# A helical minibinder against a bacterial DUF302 protein

The target is a bacterial DUF302 domain-containing protein.

Target sequence: MTTTTSTRYGVFIDIEGSLDDVRPRVEELLKGEGFGILTEIDVKATMKTKLDLDVPAQVILGACNPPLAHRALSNELDVGLLLPCNVTLRDTEQGTTRVGFLDIEAMVSMVDNPVMDEVAADVSARFQRIRDALA

Starting binder: SPLTEGEKRDLAFYEMTKAFLAKAEKTFSDPEQYEDYREEMEGFLRQLERSMEAKRRAREAAS

Modelled complex:
């Protein structure tokens, strides 16, 4: 059973399994929609290394679809502040992994640029297909 | 003359897209998905090549 929830900044789906079990499938689906991973923050490893704290697993992935990112940066020069689109995986400690997708349409709504609206809609549609496949 | 900002952006994305392609074949489990990805990304690389050449010609014509 999967559950979809939303905040003002993101759409989330809980998937059965550990972060390590879920991550390969998420990355495969991202790549199938043209997203590579540019950046990664391993929160658990970082907290252990820097503070000697044991925390639940969480990773933050900076996903990039090159044609869409190129179009964005060519038409709104400072939009890099909002890029790359983050996708997160977090151990819920309930036997599931929460996969979170940035709501890029919400984030660019203040930009008032029709090209950015089109790019954000395309990204959102791709993220929705990934969520549908995960469900 | 120095590259324009548009040329620098095109080049950066060209190199990034090549790096993604270099990793792609071993990470897809479905050959058809890999082939679709490859065709899309190679198409984008060709678009960038044409864009950089056009921008180079425009820059040289202006100087």
């Amino acid at each position: 059973m999967t559950t979809t929830t939303s905040t003002r900044y993101g759409v989330f789906i809980d998937i059965e399994g550990s972060l390590d079990d879920v991550r390969p499938r998420v990355e495969e689906l991202l790549k199938g929609e043209g997203f590579g991973i540019l950046t990664e923050i391993d929160v658990k490893a970082t907290m252990k290394t820097k503070l000697d704290l044991d925390v639940p697993a969480q990773v933050i992935l900076g996903a990039c679809n090159p044609p869409l990112a190129h179009r964005a940066l060519s038409n709104e020069l400072d939009v890099g502040l909002l890029l790359p689109c983050n996708v997160t995986l977090r151990d819920t400690e309930q036997g599931t992994t929460r996969v979170g997708f940035l709501d890029i349409e919400a984030m660019v709504s203040m930009v008032d640029n029709p090209v950015m609206d089109e790019v954000a809609a395309d990204v959102s549609a791709r993220f929705q297909r990934i969520r549908d496949a995960l469900a | 003359s120095p590259l324009t900002e548009g040329e620098k952006r095109d080049l950066a994305f060209y190199e990034m897209t090549k790096a993604f392609l270099a990793k792609a074949e071993k990470t897809f489990s479905d050959p058809e998905q890999y082939e679709d990805y490859r065709e899309e990304m190679e198409g984008f690389l060709r678009q960038l090549e044409r864009s950089m050449e056009a921008k180079r010609r425009a820059r040289e014509a202006a100087s």

All structures and outcomes here are computed rather than measured, with each effect drawn from a comparison of predicted interfaces.

## The helical face over target Pro66 and His70

The first variant makes three replacements in the starting binder: D10H, F20W and F44W. On binder helix 1, Asp10 hydrogen-bonds to target His70, and Phe20 lies against target Gly36, Leu38, Cys64 and Pro66. On helix 2, Phe44 covers target Pro66, Pro67 and His70. Should these replacements be adopted, the target is expected to be held far more weakly. No reliable complex emerges. The tryptophans may be too bulky, but their effect cannot be separated from losing the aspartate. The start remains the baseline, the best design so far, from which each variant is made.

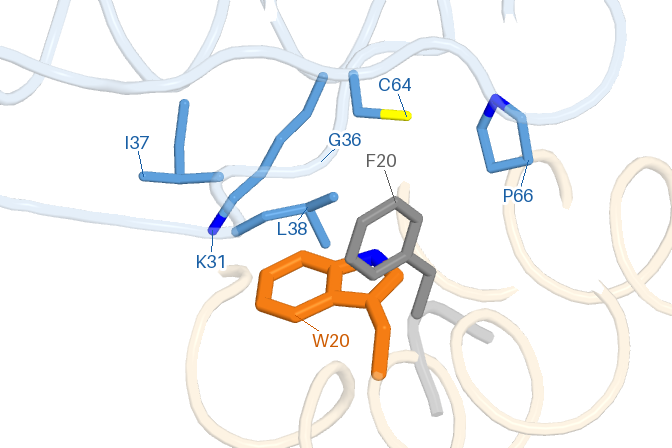
F20W, with the old side chain gray, the new one orange, and target residues including Gly36, Leu38, Cys64 and Pro66 blue. Here and below, any dashes link polar atoms that lie close in one sampled model; the description keeps to bonds found in a majority of the models.

Next come F13L and A24L, both on helix 1. Binder Phe13 sits against target Pro66, Ala69, His70 and Leu73, while Ala24 has no steady partner. For this pair, the prediction is much looser binding. The binder's placement becomes uncertain, perhaps because leucine cannot cover the patch that the ring spans, though A24L may also contribute.

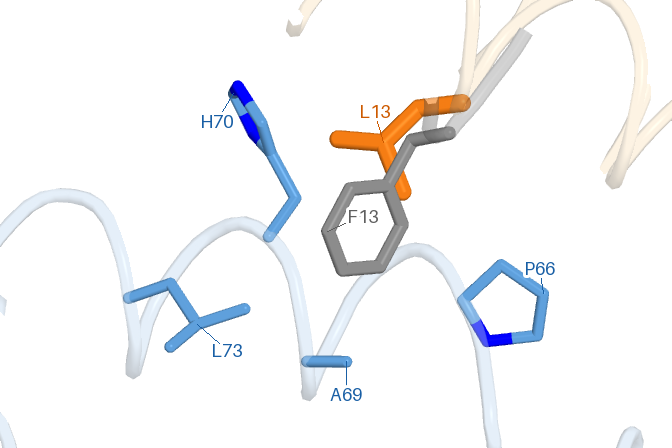
F13L beside target Pro66, Ala69, His70 and Leu73.

F44L alone removes the binder ring that rests on target Pro66, Pro67 and His70. In terms of predicted binding, it makes the binder far inferior to the baseline, with no dependable docking. Aromatic faces stack well on proline and histidine rings, and a shorter, branched leucine probably cannot reach across them.

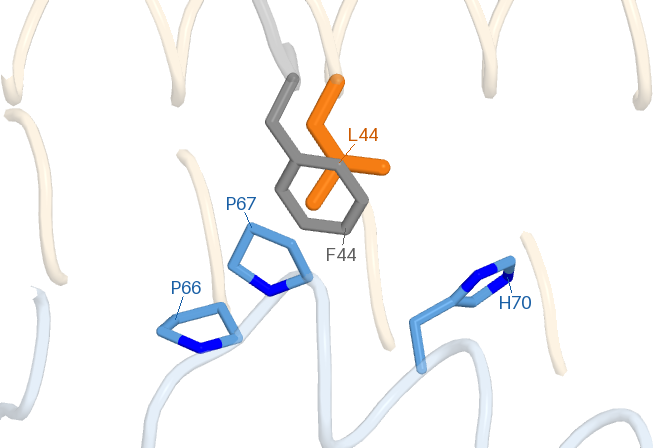
F44L opposite target Pro66, Pro67 and His70.

Another variant changes that ring by F44M and adds T27Q and Y37T. Binder Thr27 touches target Lys31, and binder Tyr37 touches target Gly34. Together they leave the modelled hold looser than the baseline's. Gln27 gains a hydrogen bond to target Lys31 and Thr37 one to the target Gly32 backbone, while Met44 keeps target Pro67 and His70 but misses Pro66. Binder Arg9 also loses target Leu73 and Ser74. Since a defined complex survives, long, flexible methionine may imitate the ring better than leucine does.

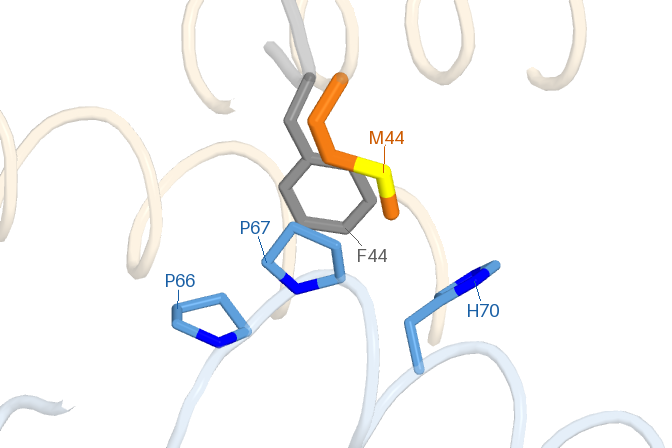
F44M with target Pro66, Pro67 and His70.

D36A removes a helix 2 carboxylate that has no steady contact with the target. After this replacement, the binder is predicted to bind about as before. Ala36 finds no partner either, which likely explains the indifference, and the baseline is unchanged.

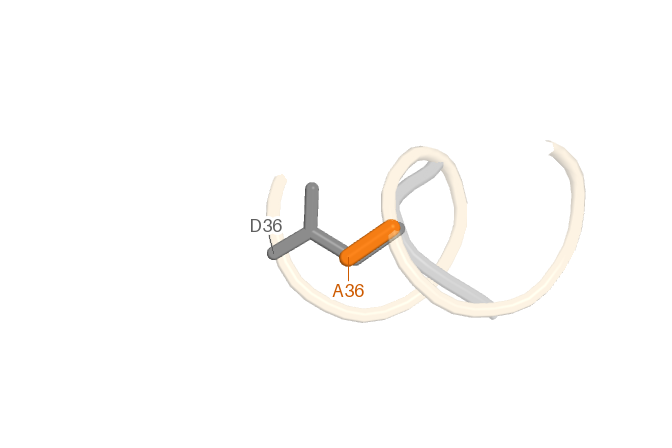
D36A, with no target residue near enough to be drawn.

F13Q and L48Q put amides at two binder positions touching target His70, with Phe13 also covering target Pro66, Ala69 and Leu73. The pair seems to diminish computed affinity greatly, and no trustworthy arrangement is found. Polar groups are costly to bury, so glutamine probably suits this largely nonpolar patch poorly.

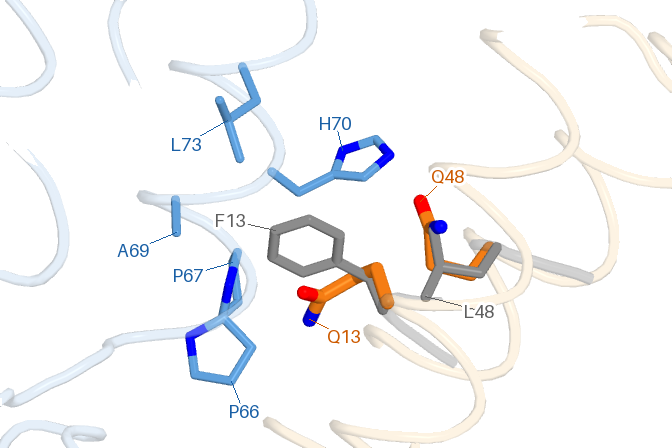
F13Q and L48Q, overlaid on the baseline pose, near target Pro66, His70 and Leu73.

F20L, M41S and F44L alter three binder residues that converge on target Pro66, with Met41 and Phe44 also touching target Pro67. Should all three be adopted, the predicted grip will be far weaker. The binder has no settled position. F44L was damaging enough alone, so this says little about its companions.

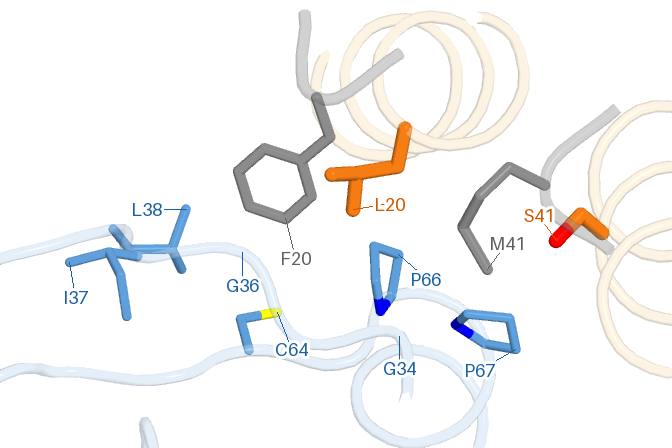
F20L and M41S near target Gly34, Leu38, Pro66 and Pro67.

## The binder loop and helix 2, along target Glu28 to Gly36

F28S, Q33M and D36A come together. In the binder loop, Phe28 leans on target Lys31 and Gly32, while binder Gln33 and Asp36 have no steady contacts. For this combination, the prediction is tighter binding, and it becomes the baseline. Ser28 hydrogen-bonds to target Glu28, Met33 lies against target Glu28 and Gly32, and Ala36 grazes that glycine. Some contacts go, including a hydrogen bond from binder Ser29 to target Glu28. Smaller side chains may let this corner settle against the target helix, but no single replacement can be credited, and D36A alone was neutral.

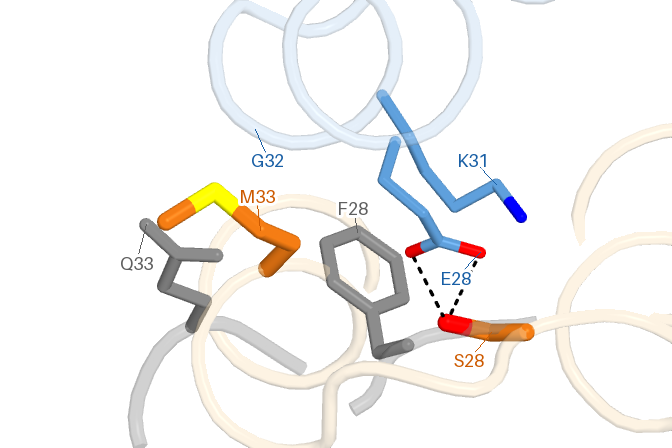
F28S and Q33M beside target Glu28, Lys31 and Gly32.

Y37F removes just the hydroxyl of binder Tyr37, which now lies along target Lys31, Gly34 and Phe35. As far as modelled binding goes, this makes the binder far inferior to the baseline. No convincing complex forms, suggesting a polar role for the hydroxyl that these packing contacts do not reveal.

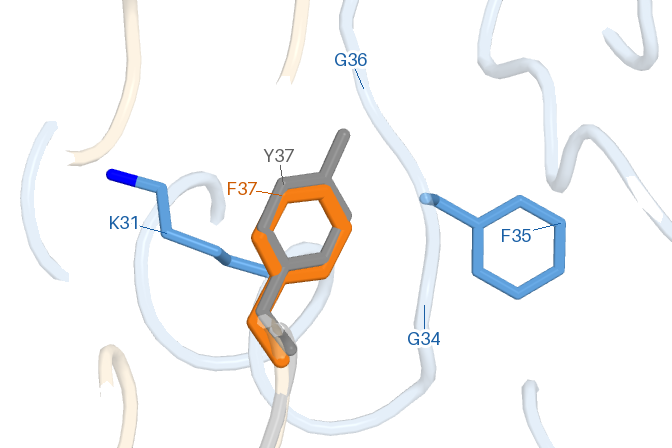
Y37F, overlaid on the baseline pose, with target Lys31, Gly34, Phe35 and Gly36.

M41L shortens a binder side chain that touches target Gly34, Pro66 and Pro67. It leaves the predicted hold tighter and is carried forward. Leu41 itself touches only target Pro66, but binder Tyr37 gains target Gly36, binder Arg9 regains target Leu73, and binder Ser28 switches its hydrogen bond from target Glu28 to Lys31. The benefit may lie in how the neighbours settle.

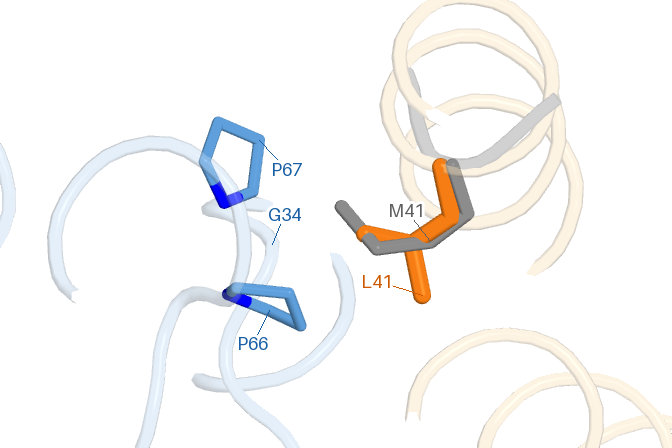
M41L with target Gly34, Pro66 and Pro67.

Y37F is tried on this new baseline, where binder Tyr37 contacts target Lys31 and Gly34 through Gly36, and hydrogen-bonds to the Gly36 backbone. After the replacement, the binder is expected to bind much more loosely. Again it cannot be placed reliably. Phenylalanine cannot make that backbone bond, a plausible reason for both results, although the bond does not appear in every model with tyrosine.

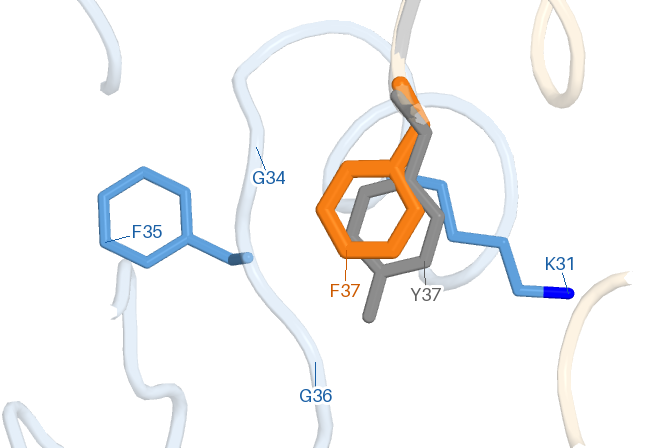
Y37F, superimposed on the baseline pose, beside target Lys31 and Gly34 through Gly36.

D30H changes a binder loop aspartate that forms a salt bridge with target Arg25 and meets target Glu28 through packing and a backbone hydrogen bond. It seems to reduce predicted affinity sharply. His30 only brushes target Glu28, and binder Ser28 and Ser29 lose their hydrogen bonds to the target. The charge pair probably anchors the whole loop.

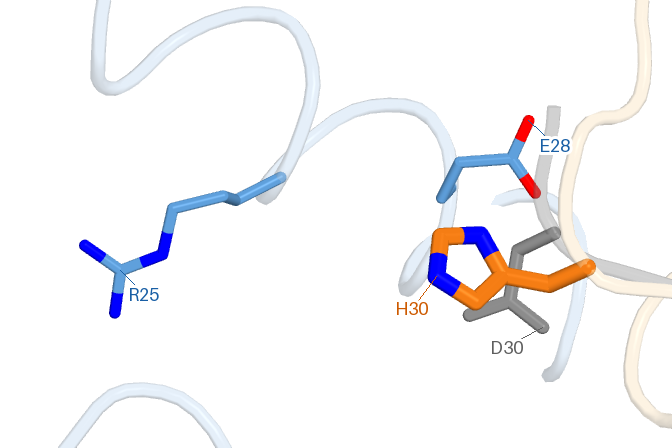
D30H opposite target Arg25 and Glu28.

## The central patch and its polar rim

F13L, F20D and E40G replace two helix 1 rings flanking target Pro66, along with binder Glu40, which hydrogen-bonds to target Asn65 and pairs with target Arg126. Should these be adopted, the target is predicted to be held far more weakly. No binding mode stands out. Lost ring packing, a buried charge and a helix-loosening glycine could each be responsible.

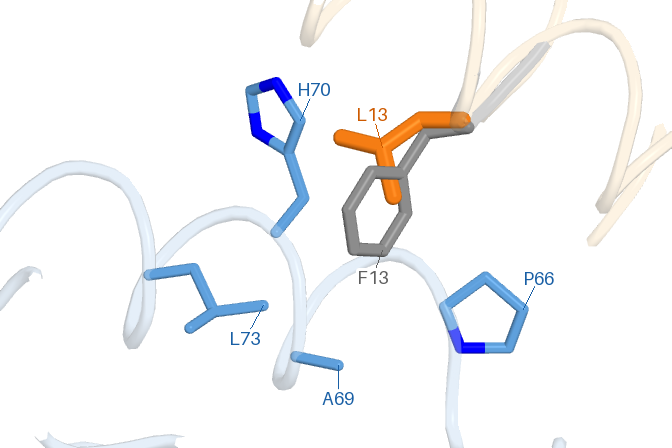
F13L, overlaid on the baseline pose, among target Pro66, Ala69, His70 and Leu73.

S28Y and M33Q come next. Binder Ser28 hydrogen-bonds to target Lys31, and binder Met33 rests on target Glu28, Leu29 and Gly32. For this pair, computed binding is much looser. Tyr28 finds no steady partner, Gln33 only skims the methionine's former partners, and binder Ala36 loses target Gly32. A bulky residue in the loop may lift this corner away, though the two effects are not isolated.

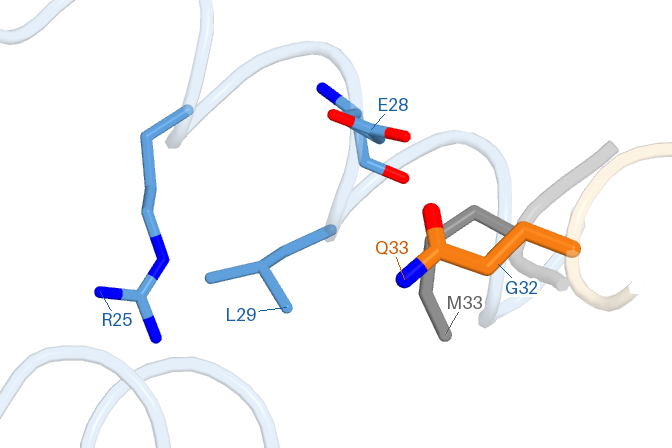
M33Q near target Arg25, Glu28, Leu29 and Gly32.

The same M33Q is then paired with F20M, replacing the binder ring that lies on target Gly36, Leu38, Cys64 and Pro66. In terms of predicted binding, the pair makes the binder superior to the baseline, and both are kept. Met20 retains all those partners but Cys64, and Gln33 sits against target Glu28 and Gly32. The contacts do not explain the gain, though methionine may mould itself better to the surface. Glutamine is evidently acceptable at binder position 33, which points toward S28Y as the previous variant's problem.

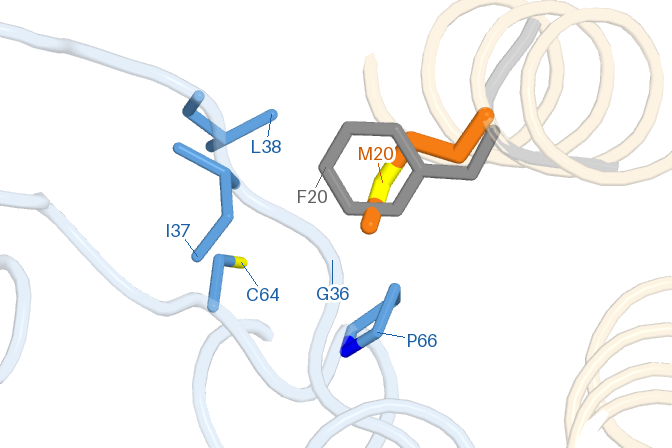
F20M with target Gly36, Ile37, Leu38, Cys64 and Pro66.

L41M restores methionine where binder Leu41 touches target Pro66. This leaves the modelled hold about as it was, so leucine stays. Met41 adds target Gly34 and Pro67, while binder Tyr37 loses target Phe35 and Gly36. These changes may cancel, and leucine's earlier advantage appears to depend on its surroundings.

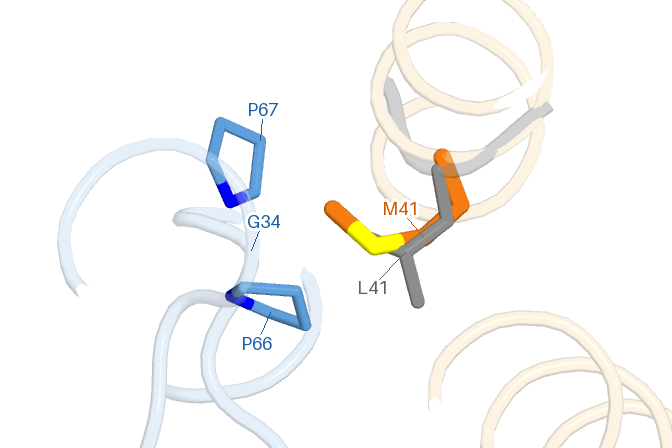
L41M beside target Gly34, Pro66 and Pro67.

M20Q and F44V change binder Met20, on target Gly36, Leu38 and Pro66, and binder Phe44, on target Pro66, Pro67 and His70. After both, the binder is predicted to bind far more loosely, without a credible docked structure. Valine has even less reach than leucine at binder position 44, and burying an amide at position 20 may add to the cost.

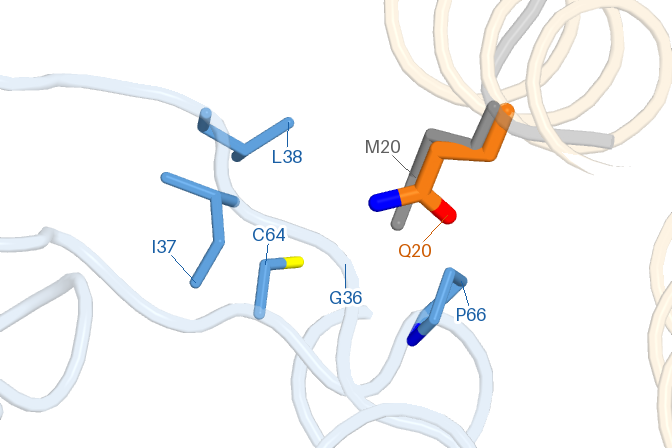
M20Q near target Gly36, Leu38, Cys64 and Pro66.

M16Y, S28R and E40Y span the interface. Binder Met16 touches target Leu38 and Pro66, Ser28 bonds to target Lys31, and Glu40 engages target Asn65 and Arg126. The trio seems to diminish modelled affinity greatly. Tyr16 trades target Pro66 for Cys64, and Arg28 has no steady contact. Tyr40 keeps a hydrogen bond to target Asn65 and spreads over target Gly34, Pro67 and Arg126, but cannot form the salt bridge. The added packing perhaps fails to repay the lost polar interactions.

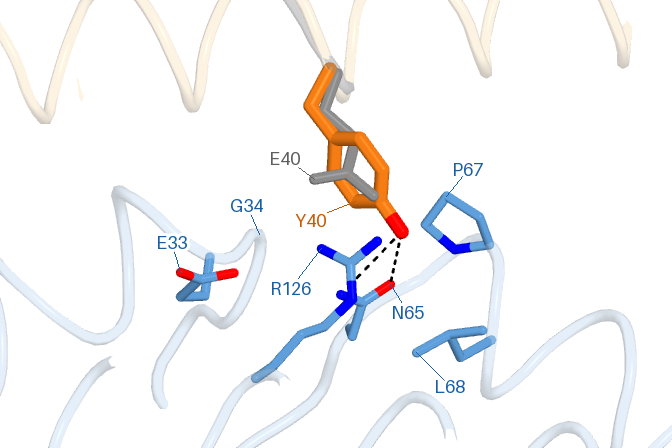
E40Y among target Gly34, Asn65, Pro67 and Arg126.

Y37E puts a carboxylate in place of the binder ring lying along target Lys31, Gly34, Phe35 and Gly36. Should it be adopted, the expected hold will be far weaker. Glu37 gains a salt bridge with target Arg126 but sits close to the like charge of target Glu33, and binder Ser28 loses its bond to target Lys31. Repulsion and the missing ring probably outweigh the new pairing.

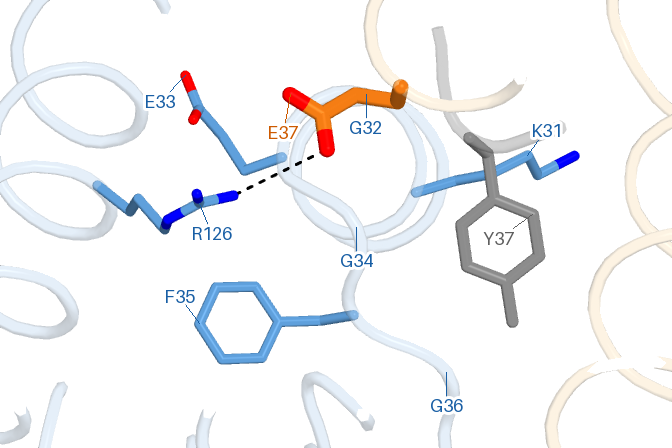
Y37E with target Lys31, Glu33, Gly34 and Arg126.

## The interface as a whole

The best design carries F20M, F28S, D36A and M41L, with binder position 33 back at glutamine. It is predicted to bind far better than the start, and its interface is modelled with confidence.

Final binder: SPLTEGEKRDLAFYEMTKAMLAKAEKTSSDPEQYEAYREELEGFLRQLERSMEAKRRAREAAS

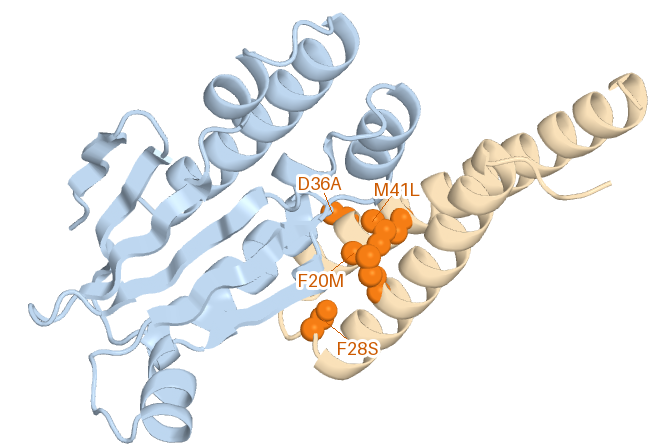
The final complex, with the target pale blue, the binder pale orange and side chains that differ from the start as orange spheres.

The predictions favor a nonpolar binder face around target Pro66 and His70, built on Phe13 and Phe44. The evidence is direct for Phe44, whereas Phe13 changes only alongside other residues. Binder Met16, Met20, Leu48 and either leucine or methionine at 41 complete that face, with Arg9 and Asp10 at its edge.

Along the rim, they favor binder Tyr37 with its hydroxyl, Asp30 opposite target Arg25 and, less certainly, Glu40 opposite target Arg126 and a small serine at binder position 28. Binder position 33 accepts glutamine or methionine, and 36 accepts alanine. They argue against shrinking the rings at binder positions 13 and 44, putting polar groups in the central patch, adding bulk at position 28, giving up either salt bridge, or placing an acid beside target Glu33.